Notebook: an 84-residue minibinder against KaiB

The target is the bacterial circadian clock protein KaiB.

Target sequence: MASDFSKDPSPRLDPSPPIHHKQNEFYVLYLYVAGSNSHSRWAINELESICSEYLPGRHEIRIIDIYEHPDLAESERIVATPTLIKKLPPPLRKFIGDLSDRESILIGLDIW

Starting binder, the first working design: MKYKFKAKEINKKGIPEEEIKKLSDEEKKILLKKIAKALQKIYPDEEYFANYKGKDSDLFFKLKMDEKTRKKFIKYLEEELKKQ

Predicted structure:
Amino acid sequence: MASDFSKDPSPRLDPSPPIHHKQNEFYVLYLYVAGSNSHSRWAINELESICSEYLPGRHEIRIIDIYEHPDLAESERIVATPTLIKKLPPPLRKFIGDLSDRESILIGLDIW
Amino acid sequence: MKYKFKAKEINKKGIPEEEIKKLSDEEKKILLKKIAKALQKIYPDEEYFANYKGKDSDLFFKLKMDEKTRKKFIKYLEEELKKQ
Repeated sequence: MASDFSKDPSPRLDPSPPIHHKQNEFYVLYLYVAGSNSHSRWAINELESICSEYLPGRHEIRIIDIYEHPDLAESERIVATPTLIKKLPPPLRKFIGDLSDRESILIGLDIW
Repeated sequence: MKYKFKAKEINKKGIPEEEIKKLSDEEKKILLKKIAKALQKIYPDEEYFANYKGKDSDLFFKLKMDEKTRKKFIKYLEEELKKQ
């Protein structure tokens, strides 16, 4: 006479799949800046920090100074700096501003 | 009226630095959103986002567009600015 309630067919709580499905993709990110100054360095450091924390080993960053590469800035239609462009993975997205809203950047990069 | 920037302050080379310096952080955020919307209308197949929370005062705006595109941009930005 044994009381047995150990038979529980419920599986363990399933982890929800990632909402965005982008966790293993490789990222190519271009950051357009205007000159070598503290504001450019801040934006560069922020992007590098985001990539190091959330995209370790699966990102490529290219920093483009619009004064050194004006033809690239024109071809990408850069109207303000800083401007971050996610070239890969699709879709292409452009973020205009100082990148100081990290949570919004993470959402726009599909890291959440 | 809280928003002070007007599209007439835009010249062929962009937004003058002295006009940007007059804007508060909230006004810069709004302006960047309106710039993104104007670009989205010119290039409907691209995705533009504004990202600004007021980390510093030295945003740099430079227009490097052919004249035809620049006129469209100014027109659409003027339309966005009137929505305040």

Every structure and every binding outcome below is computed, not measured, and any of them could be wrong.

The first candidate carries two edits, D56E and L63V. Both residues sit in binder loops. In the working design D56 only grazes the target's H39, while L63 rests against the target's V79. If this binder is edited by D56E and L63V, it is predicted to bind the target just as strongly. The working design stays as it is. E56 now makes fuller contact with H39, but V63 has no steady contact with the target. Probably the longer acid's gain and the smaller side chain's loss roughly cancel.

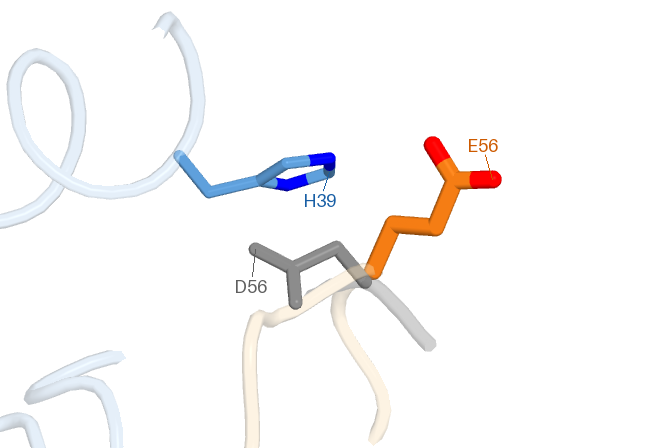
Close-up of D56E near the target's H39, with the old side chain gray, the new one orange and the target's residue blue. Throughout, dashed lines are the polar contacts of just the one model drawn; the text follows the consensus of the predictions, so the two can differ.

The next candidate pairs Y43D with F49Y. Y43, in a loop, lies against the target's R77. F49, on the binder's first strand, covers the target's R93 and F95, and its backbone hydrogen-bonds with the backbones of K94 and I96. Entry — Y43D and F49Y, binder against the target: no predicted change from the working design, which is kept. D43 forms a salt bridge with R77, but the binder's E46 loses its own salt bridge to that arginine. Y49 keeps all of F49's contacts. The likely reading is that one acid replaces another at R77, while one aromatic ring stands in for another at 49.

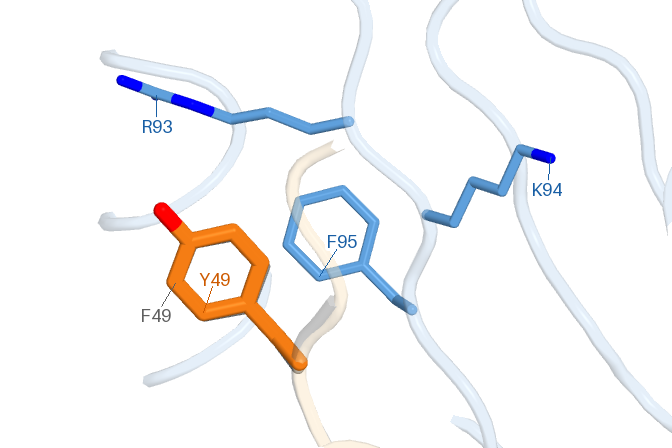
Close-up of F49Y with the target's R93, K94 and F95.

Three edits come together in this candidate: E9K, F60P and K64N, all in loops. E9 and K64 have no steady contact with the target. F60 sits against the target's A34 and shares a backbone-to-backbone hydrogen bond with T81. Probably, E9K, F60P and K64N together leave the binder binding the target more tightly, by prediction. All three are carried forward. K9 still touches nothing, and P60 gives up F60's contacts for faint ones. N64 gains the most: it reaches the target's I66 and V79, its side chain hydrogen-bonds to the backbone of I78, and its backbone pairs with that of V79. A short polar side chain seems to suit this exposed backbone, though the three edits are not tested apart.

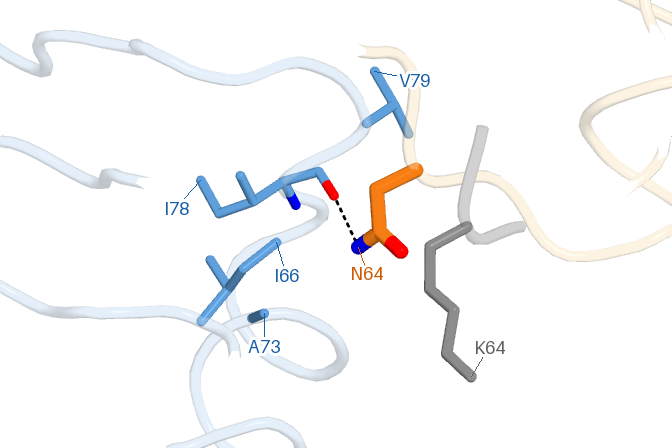
Close-up of K64N, with the old binder laid onto the new pose, and the target's I66, A73, I78 and V79.

Now F61Q and K62N, neighbors in the same loop. F61 lightly touches the target's T81 and P82; K62 hydrogen-bonds, backbone to backbone, with T81. If this binder is edited by F61Q and K62N, it is predicted to bind the target less strongly. Neither edit is kept. Q61 has no steady contact. N62 trades its backbone bond for contact with the target's I66 and a hydrogen bond to Y67, while N64 loses its hold on V79. Perhaps the new polar contacts do not repay what the loop gives up.

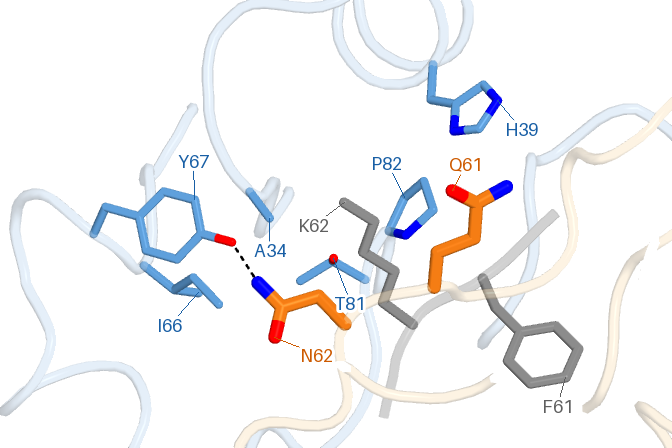
Close-up of K62N and F61Q with the target's A34, H39, I66, Y67, T81 and P82.

This candidate has F49V and A50R, side by side on the first strand. F49 covers the target's R93 and F95 and pairs by backbone with K94 and I96; A50 just brushes I96 and S104. Entry — F49V and A50R, binder against the target: a large predicted regression from the working design, which stays unchanged. V49 keeps the backbone pairing and its contact with F95 but loses R93. R50 still only brushes the same two residues. Valine is smaller than phenylalanine and has no ring, which may explain part of the drop; the share due to A50R is unknown.

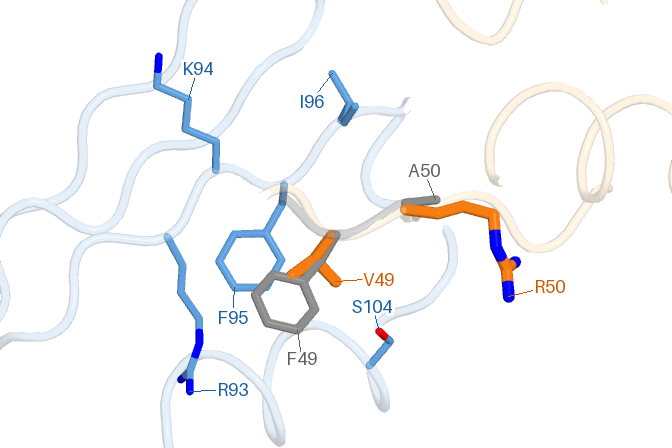
Close-up of F49V and A50R with the target's R93, K94, F95, I96 and S104.

The next edits are L39P, Y48T and L63M. L39, in the binder's second helix, rests on the target's V79. Y48, on the first strand, lies along K94, and L63 lightly meets V79 and A80. Probably, L39P, Y48T and L63M leave the binder binding the target much less tightly, as modelled. None is carried forward. The predicted complex is too uncertain for new contacts to be read. Proline tends to break helices, so L39P is a reasonable suspect, but the other two edits cannot be cleared.

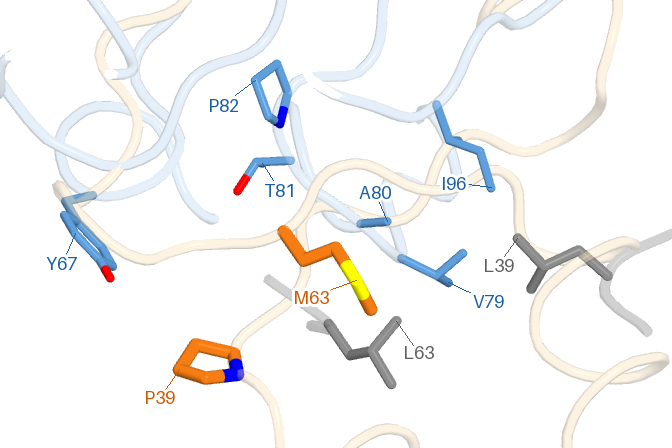
Close-up of L63M and L39P, with the variant laid onto the earlier design's pose, and the target's Y67, V79, A80, T81, P82 and I96.

D45N and E46M form the next candidate, both in the loop before the first strand. D45 grazes the target's R77. E46 makes salt bridges with R77 and K94 and also lies against K94. If this binder is edited by D45N and E46M, it is predicted to bind the target far less strongly. The working design keeps both acids. Again the model gives no dependable placement for the new residues. The pair removes two negative charges facing a basic patch of the target, which is the likeliest cause.

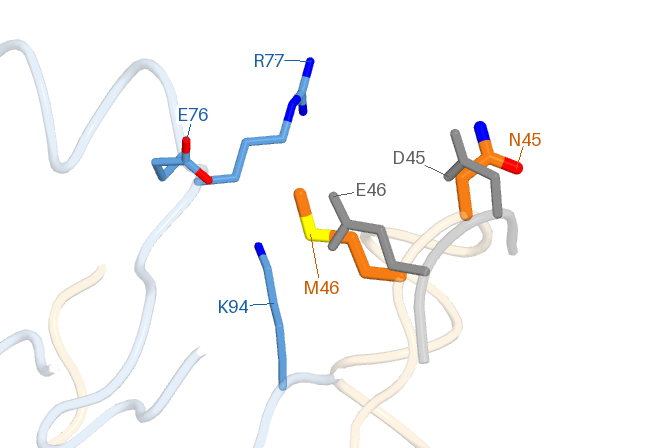
Close-up of E46M and D45N with the target's E76, R77 and K94.

Next come E27D and L59M. E27, in the second helix, has no steady contact with the target, and L59, in a loop, just touches H39. Entry — E27D and L59M, binder against the target: a predicted improvement on the working design. Both edits are carried forward. Yet D27 still has no steady contact, and M59 meets H39 as lightly as L59 did. The contacts do not explain this gain.

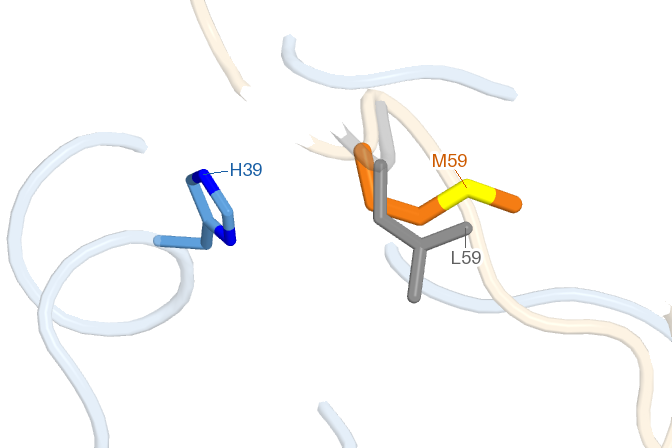
Close-up of L59M with the target's H39.

This candidate brings two tyrosines, L32Y and F61Y. L32, in the second helix, sits on the target's I96; F61 has faint contact with T81, P82 and G97. Probably, L32Y and F61Y leave the binder binding the target less tightly, by prediction. Both are dropped. Y32 keeps I96 and adds G97, and Y61 moves onto V79 and A80. More contacts are listed, not fewer, so they do not account for the loss.

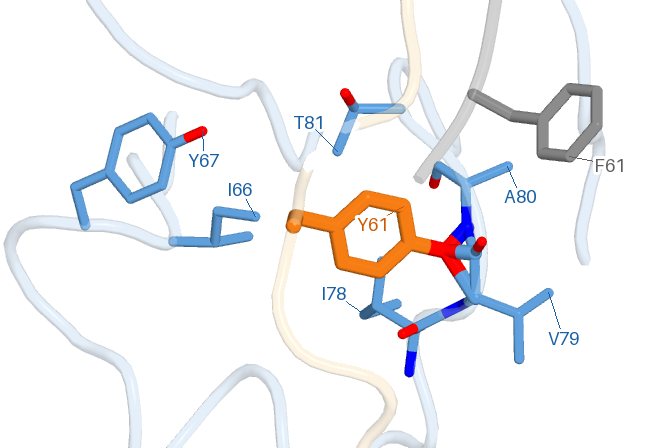
Close-up of F61Y, with the old binder laid onto the new pose, and the target's I66, Y67, I78, V79, A80 and T81.

K55L, F61R and L63A are edited together, all in loops. K55 lies against the target's W42 and S100. F61 faintly touches T81, P82 and G97, and L63 does the same with V79 and A80. If this binder is edited by K55L, F61R and L63A, it is predicted to bind the target far less strongly. The working design is unchanged. L55 and R61 have no steady contact, and A63 only grazes E74. The loss of K55's contacts is the clearest change, though the edits cannot be separated.

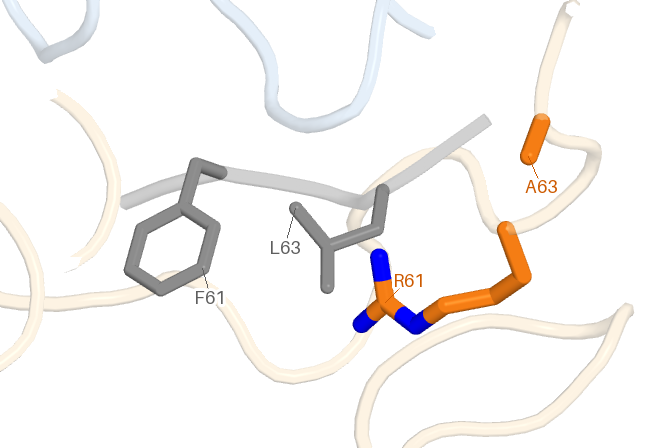
Close-up of L63A and F61R, with the old binder laid onto the new pose; no target residue is close enough to be drawn.

The next pair is N51D and M65V. N51, in the loop after the first strand, pairs by backbone with the target's I96 and D98. Its side chain hydrogen-bonds to the backbones of L99, S100 and D101, and it also touches L99, D101 and I105. M65 sits on V79. Entry — N51D and M65V, binder against the target: a large predicted regression from the working design, which keeps N51 and M65. D51 retains most of these contacts but loses the bond to S100, and V65 still reaches V79. D51's negative charge now lies close to that of the target's D101, and this repulsion is a likely cause.

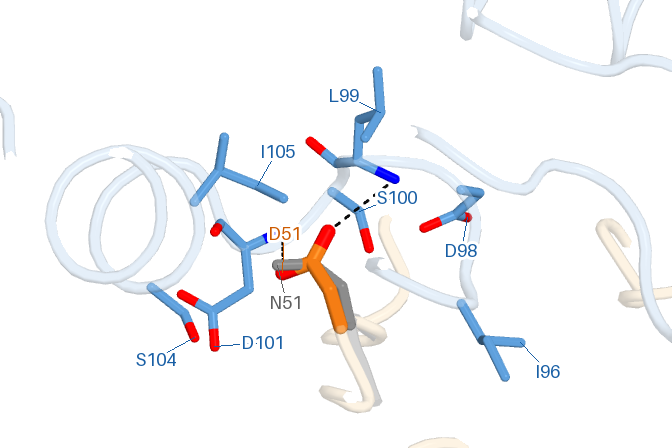
Close-up of N51D with the target's I96, D98, L99, S100, D101, S104 and I105.

Position 51 is edited again, this time as N51T with K55R. N51 holds the backbone contacts just described, and K55 lies on the target's W42 and S100. Probably, N51T and K55R leave the binder binding the target more tightly, by prediction. Both are carried forward. T51 touches F95, I96, L99 and I105, and its side chain hydrogen-bonds to the backbones of I96, G97 and L99. R55 keeps W42 and S100 and adds a salt bridge with D98. Threonine, uncharged, can bond and touch greasy neighbors at once, while arginine meets an acid; both plausibly help.

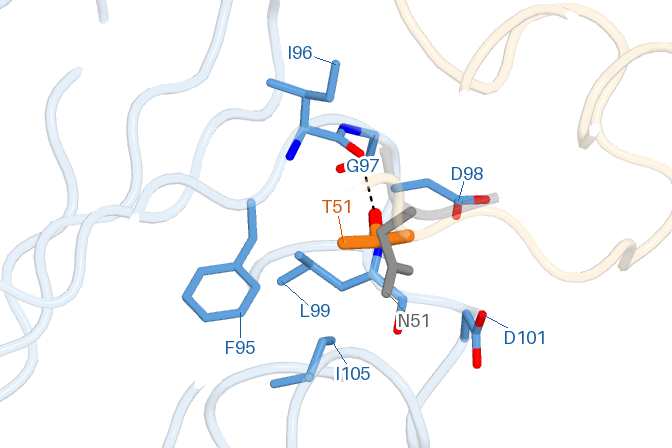
Close-up of N51T with the target's F95, I96, G97, D98, L99, D101 and I105.

This candidate has E46Q, Y48L and T69F. E46 makes salt bridges with the target's R77 and K94, Y48 covers K94 and I96, and T69, in the third helix, just touches V79. If this binder is edited by E46Q, Y48L and T69F, it is predicted to bind the target far less strongly. None is kept. Q46 holds K94 by a hydrogen bond but loses R77, L48 loses I96, and F69 has no steady contact. Losing the negative charge at 46 probably matters, but the others may share the blame.

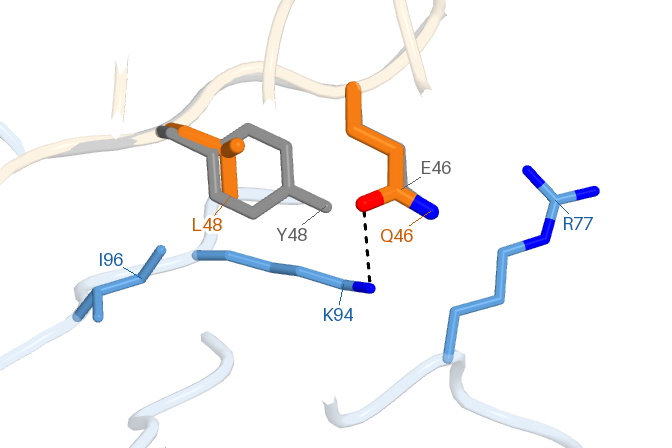
Close-up of E46Q and Y48L with the target's R77, K94 and I96.

K34G, F49V and R55G come next. K34, in the second helix, has no steady contact. F49 covers the target's R93, F95 and G108, and R55 holds W42, S100 and D98, the last by a salt bridge. Entry — K34G, F49V and R55G, binder against the target: a predicted regression from the working design, which stands. V49 keeps only F95 and its backbone pairing, and G55 touches nothing steadily. Both positions lose side-chain bulk, and 55 loses its charge, which likely explains much of the drop.

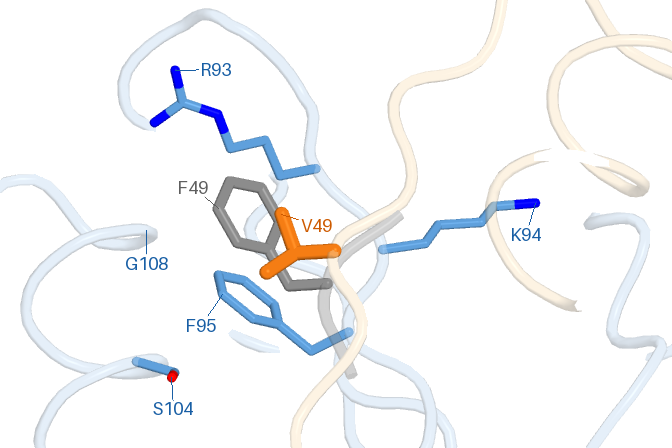
Close-up of F49V with the target's R93, K94, F95, S104 and G108.

T51D and R55K are edited together. T51 touches the target's F95, I96, L99 and I105 and bonds with the backbone around them; R55 holds W42, S100 and D98. Probably, T51D and R55K leave the binder binding the target much less tightly, as computed. Neither is carried forward. D51 keeps several backbone bonds but gives up F95, and its charge sits close to that of D98. K55 only grazes S100. Like charges at 51 and a lost salt bridge at 55 both fit the result.

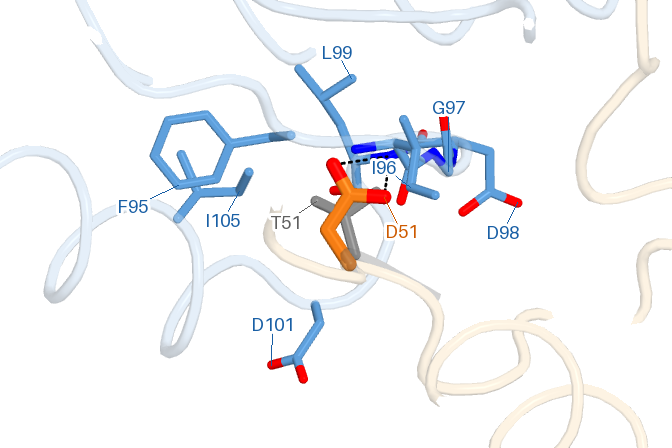
Close-up of T51D with the target's F95, I96, G97, D98, L99, D101 and I105.

L32V and T51I make up this candidate. L32 sits on the target's I96, and T51 has the contacts given above. If this binder is edited by L32V and T51I, it is predicted to bind the target less strongly. The working design keeps L32 and T51. V32 barely reaches I96. I51 touches more greasy surface and still pairs by backbone, but its side chain cannot hydrogen-bond. That loss, with the smaller residue at 32, may outweigh the added contact.

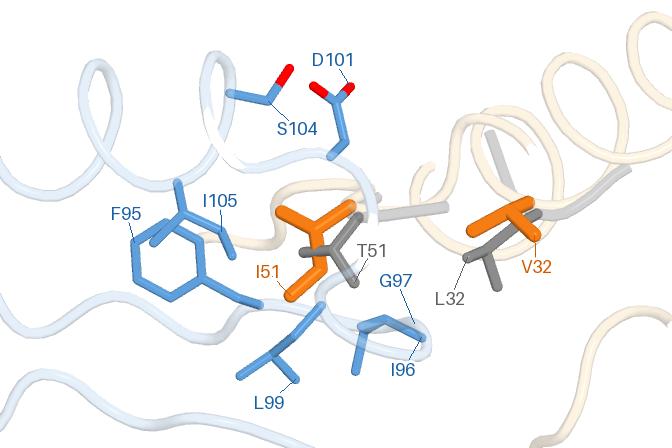
Close-up of T51I and L32V with the target's F95, I96, G97, L99, D101, S104 and I105.

The best design overall is therefore the one carrying E9K, E27D, N51T, K55R, L59M, F60P and K64N. It is predicted to bind far more strongly than the starting binder.

Final binder sequence: MKYKFKAKKINKKGIPEEEIKKLSDEDKKILLKKIAKALQKIYPDEEYFATYKGRDSDMPFKLNMDEKTRKKFIKYLEEELKKQ

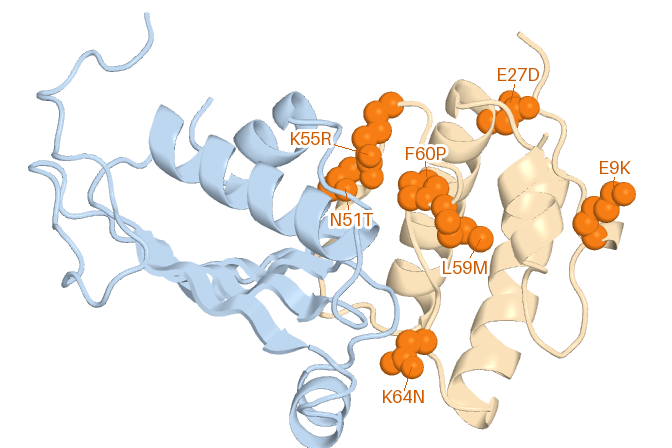
The whole final complex, target pale blue and binder pale orange, with the side chains that differ from the start as orange spheres.

For this target, the predictions favor a binder strand, residues 47 to 49, paired by backbone with the target's K94 and I96. Position 49 seems to want an aromatic ring: tyrosine holds level in its pair, while valine appears in two weaker sets. Position 46 favors an acid facing R77 and K94; both sets that remove it fall far. Position 51 favors a small, uncharged side chain that can hydrogen-bond to the target's backbone. Aspartate there, near D98 and D101, is best avoided, and isoleucine also sits in a weaker pair. Position 55 favors arginine, which reaches W42 and D98; leucine, glycine and a return to lysine all come in weaker sets. In the second helix, leucine at 32 and 39 looks worth keeping, and proline at 39 is a poor risk. Asparagine at 64 suits the backbone near I78 and V79. Because every candidate combines edits, these are leanings for single positions, not proofs.